Q: The target is a KfrB domain-containing protein from Gammaproteobacteria, or possibly one domain of it: MVEITKICVLNGSRQEDAIVNGQWQTQKVTKEFGLPKGIYRLDTAQVVKPADKAEYQGPIIHVSREHAFQKTDAGMVRHSLFTFKQKPEIGENAKIEYKMGKAILANRPPEQQAQAQAKGR

The starting design is this minibinder: SPDDLTPEEDKLAADIVWLAVQLGFMKDSGKATKEEIEEVEKELREAKAKPGVPDILRRFYRTTSIAAILEPINAKSPKNKEMVLKILFQ

Predicted complex (target, then binder):
């Protein structure tokens, strides 16, 4: 039910924060996955339109059940996970291209993908 | 009974949803060849023929919004949305 709207990466950890009753509350703490230190506002993400021919480059900040959030040079973007055959992973420096609505992890080696997906890494 | 999907069940459900969404895009765009559409349709039939898929999909949908699944599909194509829904629930 609670939507994660902010990710804080500092001091070797990554915090998933939500607004609960008007106040920020940390919902989960994880390893930092190699992400740059900083505060990432997920609620400002521009929604990606898969029909547009576009390319997105940058680290994957958060992966929810339904979306992947990526920090690009132009700002935060939100991808539908249902356009990916292979899910992006938190911490991955991803190049995401869209072809006919299909999201492609263009900088992933094809022969090495997929084995960690079931473990949430 | 436990509603959690195993990693294998989750991947199968996610693959089926991905194929359904791709089919929706292909038919809406008009840019996909008949052969490309037929290949996706074949993959979808093979995936749905695996044992336990209706139950796997029902459990998957308890934790995944149908509106979120439809989000990438063109909102002005009710025929393609209906087709995707039939794939997901049949």
């Amino acid at each position: 039910m609670v939507e994660i709207t902010k990710i804080c990466v500092l001091n070797g950890s990554r915090q998933e924060d939500a607004i609960v009753n008007g106040q920020w509350q940390t919902q989960k703490v994880t390893k930092e996955f190699g992400l740059p230190k900083g505060i990432y506002r997920l609620d400002t993400a521009q929604v990606v339109k898969p029909a547009d021919k576009a390319e997105y480059q940058g680290p994957i900040i958060h992966v929810s059940r339904e979306h992947a959030f990526q920090k690009t040079d132009a700002g935060m973007v939100r991808h539908s996970l249902f356009t990916f055959k292979q899910k992006p992973e938190i911490g991955e420096n991803a190049k995401i291209e869209y072809k006919m609505g299909k999201a492609i992890l263009a900088n992933r080696p094809p022969e090495q993908q997929a084995q960690a997906q079931a473990k949430g890494r | 009974s436990p509603d959690d999907l195993t990693p294998e069940e989750d991947k199968l459900a996610a693959d089926i949803v991905w194929l359904a969404v791709q089919l929706g895009f292909m038919k809406d765009s008009g840019k996909a060849t008949k052969e490309e559409i037929e290949e996706v349709e074949k993959e979808l039939r093979e995936a749905k023929a695996k044992p336990g898929v209706p139950d796997i999909l029902r459990r998957f949908y308890r934790t995944t919004s149908i509106a979120a699944i439809l989000e990438p599909i063109n909102a002005k194509s009710p025929k393609n949305k209906e087709m995707v829904l039939k794939i997901l629930f049949q």

A: All structures and outcomes here are computed, and none has been checked by experiment.

Q: What is the predicted impact of A14D on binding strength?

A: Predicted binding strength falls sharply. The binder's Ala14, in helix 1, has no steady target contact, yet with aspartate the complex cannot be modelled reliably. The contacts don't explain this, though aspartate generally suits helices less well than alanine.

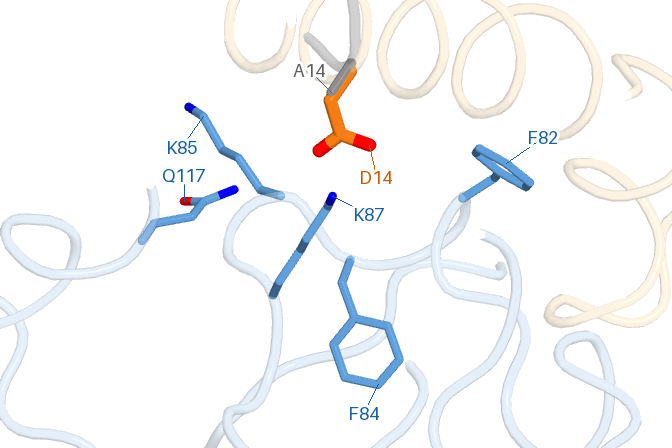
A14D overlaid on the earlier pose near target Phe82, Phe84 and Lys85, with the old side chain gray, the new one orange and target residues blue. Here and below, any dashes link polar atoms that lie close in one sampled model; the discussion ignores those that don't recur across predictions.

Q: Is the A68L variant expected to bind more or less avidly than the starting design?

A: Much less avidly, and no dependable pose is predicted. The binder's Ala68, in helix 4, rests against target Glu66. Leucine's forked side chain may fit poorly there.

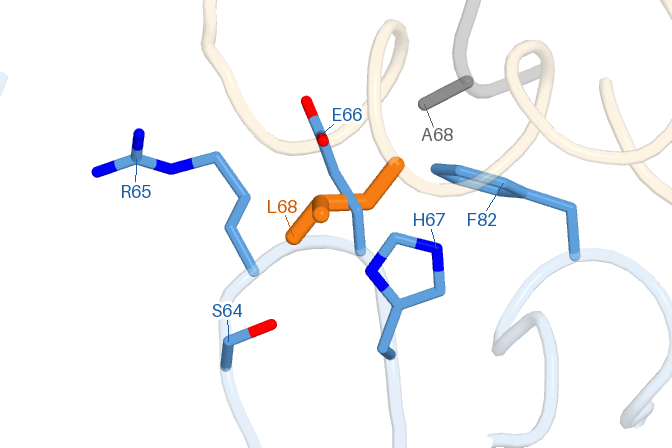
A68L overlaid on the earlier pose, with target Arg65, Glu66 and His67.

Q: If E71Q were the only change, would predicted binding remain the same?

A: No, it would drop steeply. The binder's Glu71, in helix 4, forms a hydrogen bond with target His67 and a salt bridge with target Arg78. Glutamine is similar in size but neutral, and the pose becomes uncertain, suggesting that negative charge matters here.

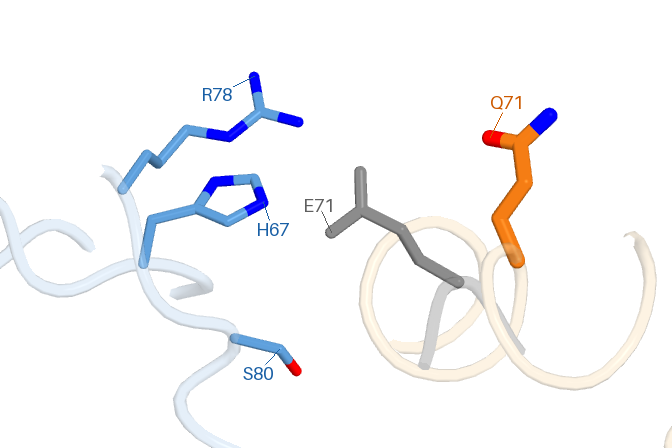
E71Q overlaid on the earlier pose, with target His67, Arg78 and Ser80.

Q: How does E71K affect computed affinity?

A: Computed affinity decreases greatly, again without a trustworthy pose. Lysine reverses the charge that pairs with target Arg78, plausibly turning attraction into repulsion.

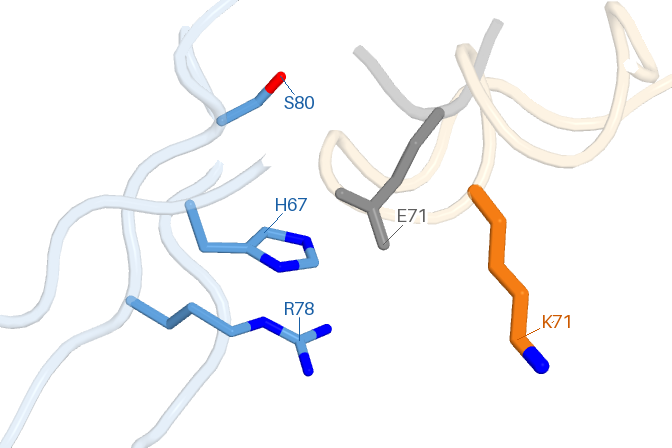
E71K with target His67, Arg78 and Ser80.

Q: What do D10N+Q22R+I69R do to predicted binding strength?

A: They lower it sharply, leaving the binder's placement unresolved. In the starting binder, Asp10 grazes target Lys87, Gln22 lies against target Lys102, and Ile69 meets target Phe82. The substitutions add positive charge to a binder facing basic residues and remove a hydrophobic partner for Phe82. Either could hurt, but their effects cannot be separated.

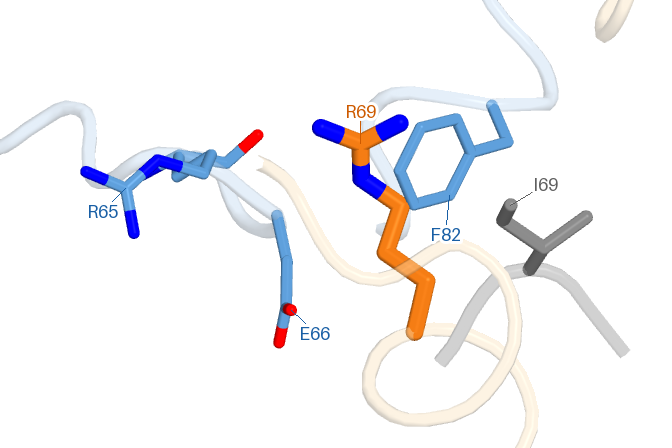
I69R overlaid on the earlier pose, with target Arg65, Glu66 and Phe82.

Q: Would W18S+F25L+S65Y be expected to bind more or less avidly?

A: Far less avidly, with no credible pose predicted. The binder's Trp18 hydrogen-bonds to the backbone of target Thr83 and also touches Phe84, Lys85 and Lys102. Binder Phe25 covers target Pro50, Ala51, Met100 and Gly101, while binder Ser65, in a loop, makes a backbone hydrogen bond to target Glu66. Shrinking both helix 1 aromatics probably sacrifices contact surface, though the new tyrosine may also interfere.

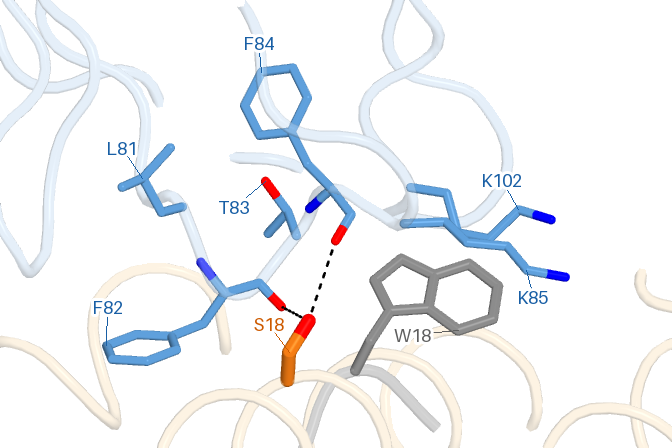
W18S with target Thr83, Phe84, Lys85 and Lys102.

Q: With only P7W+W18Y+Q22S changed, would modelled binding stay the same?

A: No, it would weaken greatly. Binder position 7 has no steady target contact before or after. Binder Tyr18 still lies along target Thr83, Phe84 and Lys85, but lacks tryptophan's hydrogen bond and its contact with Lys102, which binder Ser22 only brushes. These losses may contribute, though no substitution is isolated.

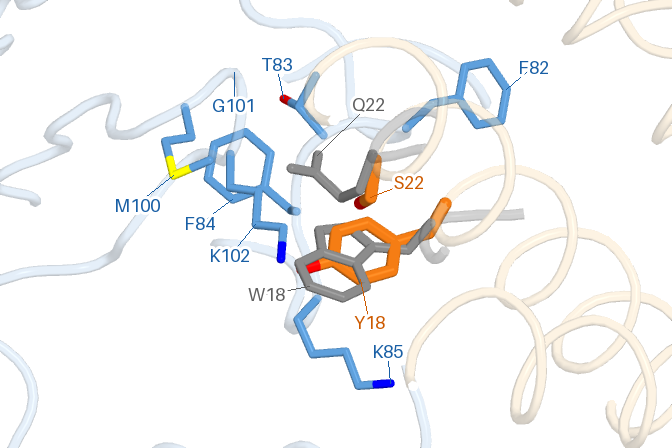
W18Y+Q22S with target Thr83, Phe84, Lys85 and Lys102.

Q: What is the effect of P7R+F25N+A68V on predicted affinity?

A: Predicted affinity decreases. Binder Arg7 makes no steady contact. The small, polar Asn25 loses target Pro50 and Ala51 and only skims Met100 and Gly101. Binder Val68 touches target His67 as well as Glu66, but binder Ser65 loses its hydrogen bond and Ile69 leaves target Phe82. Uncovering the patch beneath Phe25 is one plausible cost.

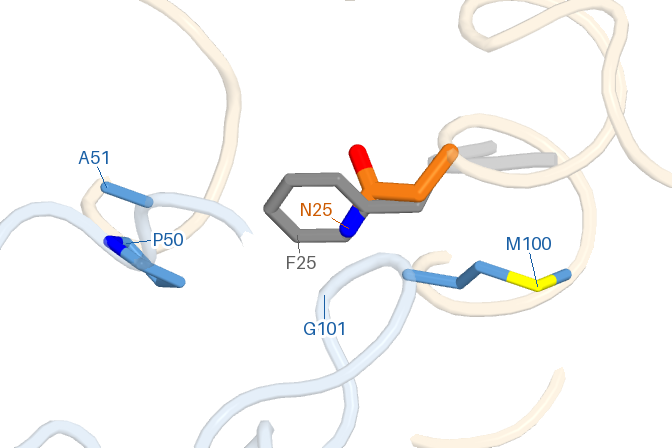
F25N with target Pro50, Ala51, Met100 and Gly101.

Q: How is binding strength expected to respond to D10L+T64V+E71R?

A: It is expected to fall sharply, and no reliable complex emerges. The binder loses the acid at Asp10 and the hydroxyl of Thr64, a loop residue against target Phe82. Arg71 also puts a positive charge where glutamate pairs with target Arg78. That echoes E71K, although the other substitutions may contribute.

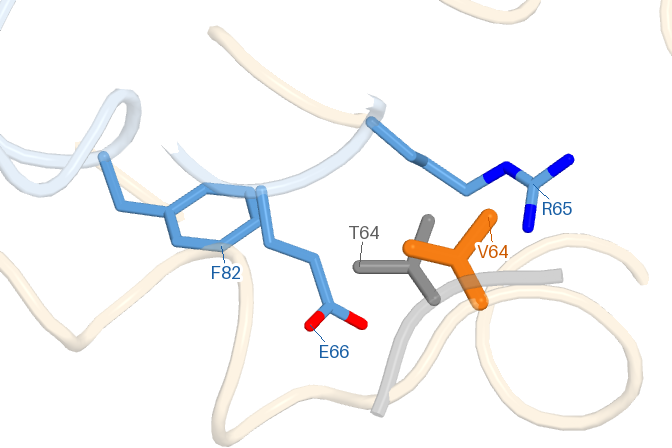
T64V overlaid on the earlier pose, with target Arg65, Glu66 and Phe82.

Q: Is T63I predicted to bind more or less avidly?

A: More avidly, so it becomes the best design so far. Binder position 63, in helix 3, keeps its backbone hydrogen bond and its packing with target Arg65. The contacts alone don't explain the gain, but isoleucine may sit better against the nonpolar stretch of the arginine side chain.

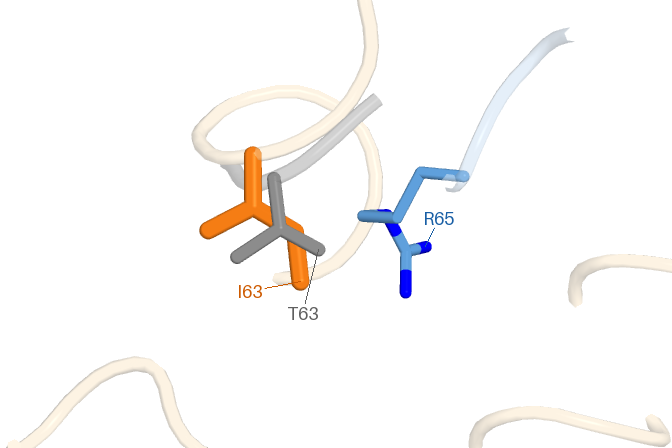
T63I with target Arg65.

Q: If K11W were the only difference from the best design so far, would predicted binding hold steady?

A: No, it would decrease. The binder's Lys11, in helix 1, has no steady contact, and tryptophan merely grazes Ala116, Lys119 and Gly120 in the target's tail. Elsewhere, binder Lys31 gains a salt bridge with target Asp52 and touches Met100, while binder Phe25 loses target Ala51. These shifts offer no clear cause.

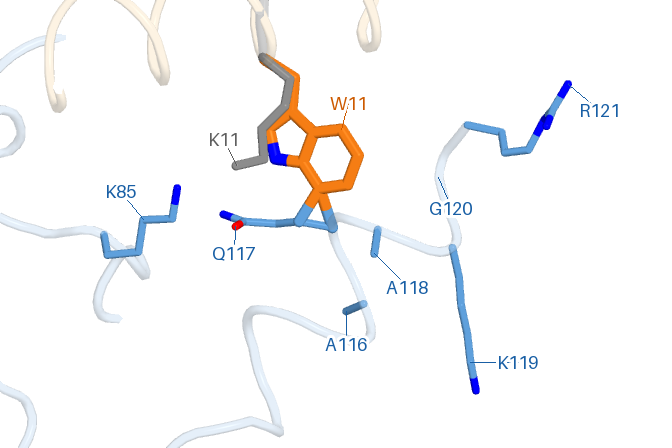
K11W with target Ala116, Lys119 and Gly120.

Q: What effect does W18R have on modelled affinity?

A: Modelled affinity increases, and W18R is carried forward with T63I. Binder Arg18 gives up tryptophan's hydrogen bond but keeps target Thr83, Phe84 and Lys85 and adds Phe82. Its long, flexible side chain may follow this surface well enough to offset the nearby positive charge of target Lys102. Binder Phe60 also reaches target Phe82, although binder Pro72 loses target Thr83.

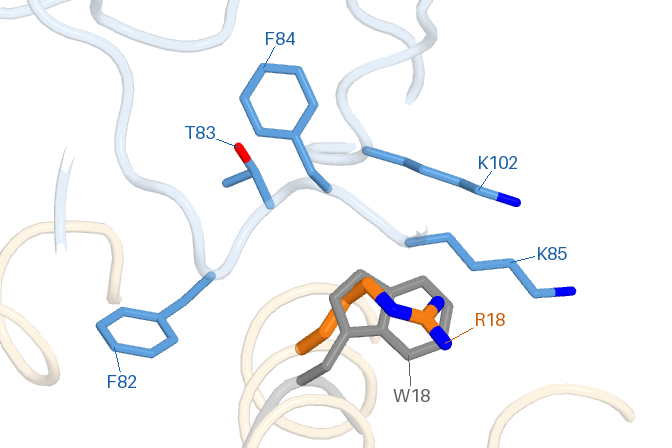
W18R with target Phe82, Thr83, Phe84, Lys85 and Lys102.

Q: What is the predicted impact of D10E+F25W+E71D?

A: Predicted binding strength drops greatly. Binder Glu10 keeps the salt bridge that Asp10 now makes with target Arg65. Binder Trp25 adds a hydrogen bond to the backbone of target Pro50 and touches Asp52. Binder Asp71 still pairs with target Arg78, but exchanges Val47 and His67 for a backbone hydrogen bond to Lys49. The contacts don't account for so large a loss.

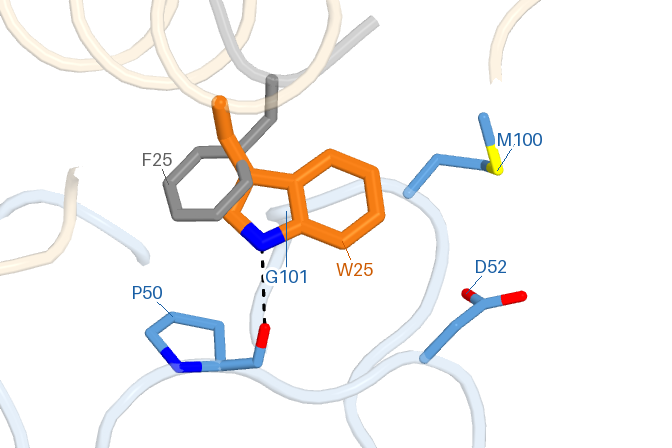
F25W with target Pro50, Asp52, Met100 and Gly101.

Q: Should we expect K31E+P72V+A75F to bind more or less avidly than the best design so far?

A: More avidly, by prediction, and all three are kept. The binder's loop residue Lys31 only brushes target Met100, whereas Glu31 settles against it and forms a salt bridge with target Lys53. In helix 4, binder Val72 keeps target Ser80 and adds Pro50. Binder position 75 has no steady contact either way. Binder Phe25 regains target Ala51, while Glu71 loses its hydrogen bond to target His67. The new charge pair and hydrophobic contact may both help, but neither is tested alone.

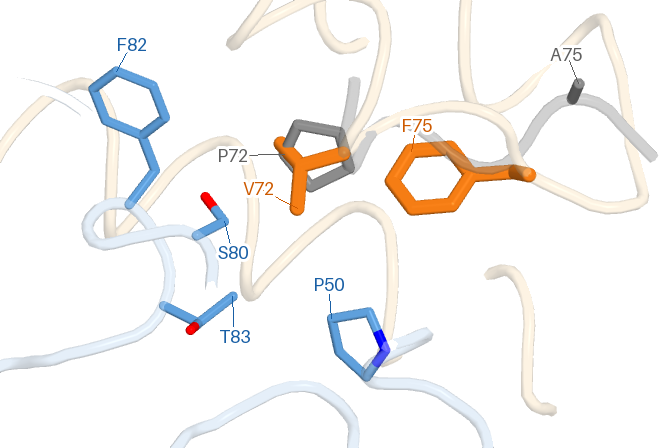
P72V+A75F with target Pro50, Ser80, Phe82 and Thr83.

Q: Would predicted binding remain the same with Q22N+F25Y+F60Y?

A: Yes, roughly, and the substitutions are not kept. Binder Asn22 lies against target Lys102, which Gln22 now only grazes. Binder Tyr25 keeps target Pro50, Ala51 and Gly101 but loses Met100, and binder Tyr60 has lighter contact with target Arg65 than Phe60 does. These conservative changes seem tolerated, or their effects cancel.

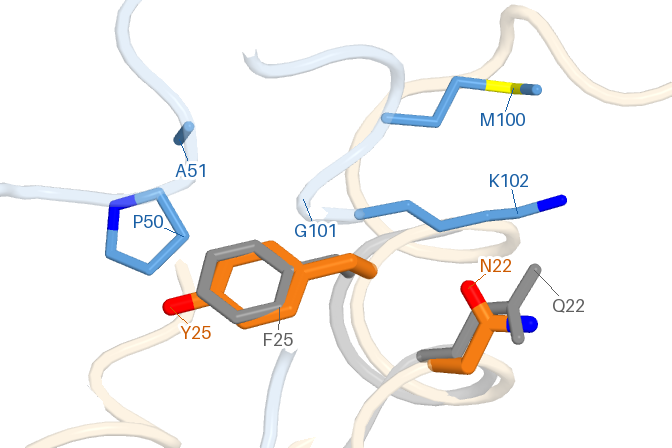
F25Y+Q22N with target Pro50, Ala51, Met100, Gly101 and Lys102.

Q: How do K11G+R18Q+I63M affect computed affinity?

A: They have no discernible effect on it, so the best design so far stands. Binder position 11 still lacks steady contact. Binder Gln18 keeps target Phe82, Thr83 and Lys85, losing Phe84 but hydrogen-bonding to Lys85. Binder Met63 meets target Arg65 as isoleucine does. This suggests that position 18 needs no positive charge and that position 63 accepts another hydrophobic side chain.

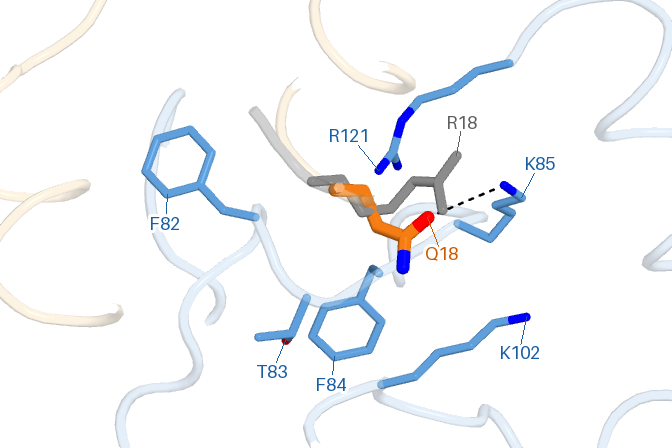
R18Q with target Phe82, Thr83, Phe84 and Lys85.

Q: What happens to predicted binding strength with F25N+S65K+A68M?

A: It decreases. Binder Asn25 touches target Met100 and Gly101 but again loses Pro50 and Ala51. Binder Lys65 preserves serine's contacts with target Glu66, Met68 adds target His67, and Val72 leaves target Ser80. The result fits a preference for a ring at position 25, but both F25N variants also enlarge position 68, so the blame may be shared.

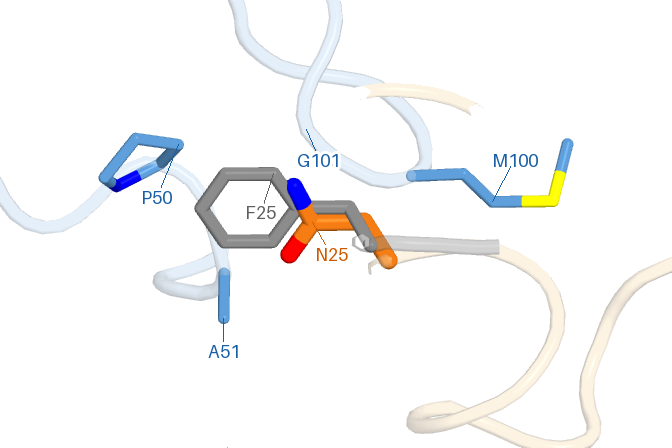
F25N with target Pro50, Ala51, Met100 and Gly101.

Q: Is L5I+D10L+R18L expected to bind more or less avidly?

A: Less avidly, according to the prediction. Binder Leu10 cannot form aspartate's salt bridge with target Arg65, and binder positions 5, 60, 63 and 64 also lose contacts with that arginine. Binder Leu18 trades target Phe82 and Phe84 for Lys102. A new salt bridge from binder Asp15 to target Lys85 apparently does not compensate. The loosening around Arg65 is a plausible cause, though no substitution is isolated.

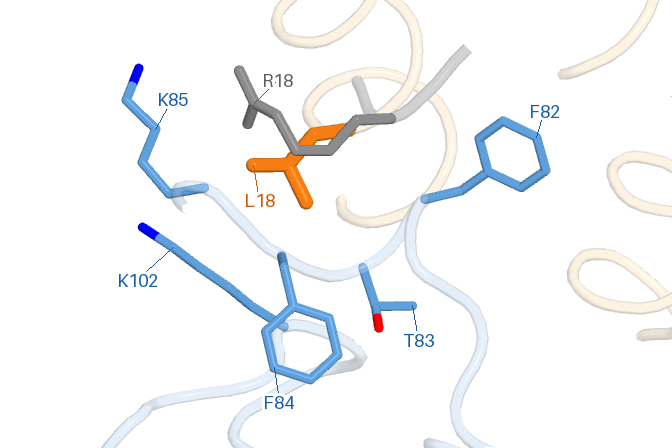
R18L with target Phe82, Thr83, Phe84, Lys85 and Lys102.

Q: If E71D were the only difference from the best design so far, would modelled binding remain the same?

A: Yes, about the same, and it is not adopted. The shorter Asp71 loses the salt bridge with target Arg78 and has no steady contact, while binder Phe60 leaves target Arg65. That bridge therefore seems dispensable in this design. Retaining negative charge may be enough, although the neutral and positive replacements were made in the starting design.

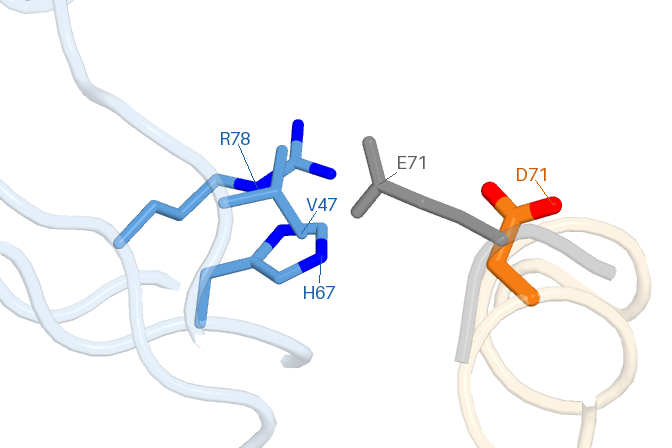
E71D with target Val47, His67 and Arg78.

Q: Which design is best overall?

A: The one carrying W18R+K31E+T63I+P72V+A75F, which has a confidently modelled interface and is predicted to bind far better than the starting design: SPDDLTPEEDKLAADIVRLAVQLGFMKDSGEATKEEIEEVEKELREAKAKPGVPDILRRFYRITSIAAILEVINFKSPKNKEMVLKILFQ

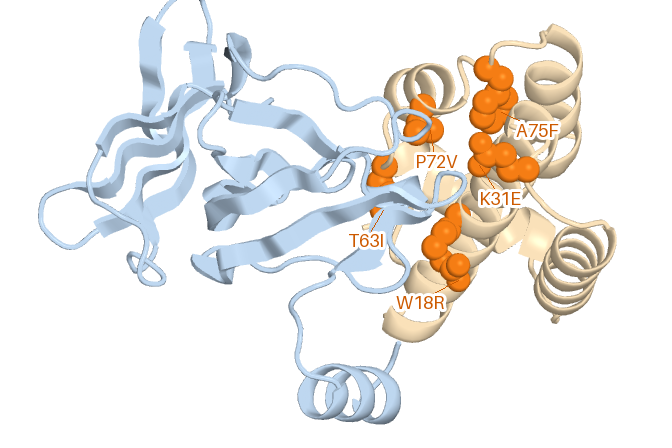
The whole final complex, with the target pale blue, the binder pale orange and the side chains that differ from the start as orange spheres.

Q: What does this target want from a binder?

A: The predictions favor hydrophobic contacts bordered by acidic side chains. Target Phe82 is surrounded by binder Val17, Arg18, Thr64 and Ile69. Position 18 does well with a long side chain ending in a polar group, either arginine or, in one combination, glutamine. Phenylalanine at 25, or possibly tyrosine, suits the patch around target Pro50, Ala51 and Gly101, with binder Val72 also reaching Pro50.

Target Arg65 is met by binder Asp10, Phe60, Thr64 and a hydrophobic residue at 63, while binder Ser65 and a small Ala68 lie against target Glu66. Binder Glu31 pairs with target Lys53, and an acid is favored at 71, near target Arg78.

The predictions argue against aspartate at binder position 14, tryptophan at 11, leucine at 68, and glutamine or a positive charge at 71. Less certainly, because they appear only in combinations, they disfavor losing the acid at 10, arginine at 69, serine, tyrosine or leucine at 18, and asparagine, leucine or tryptophan at 25.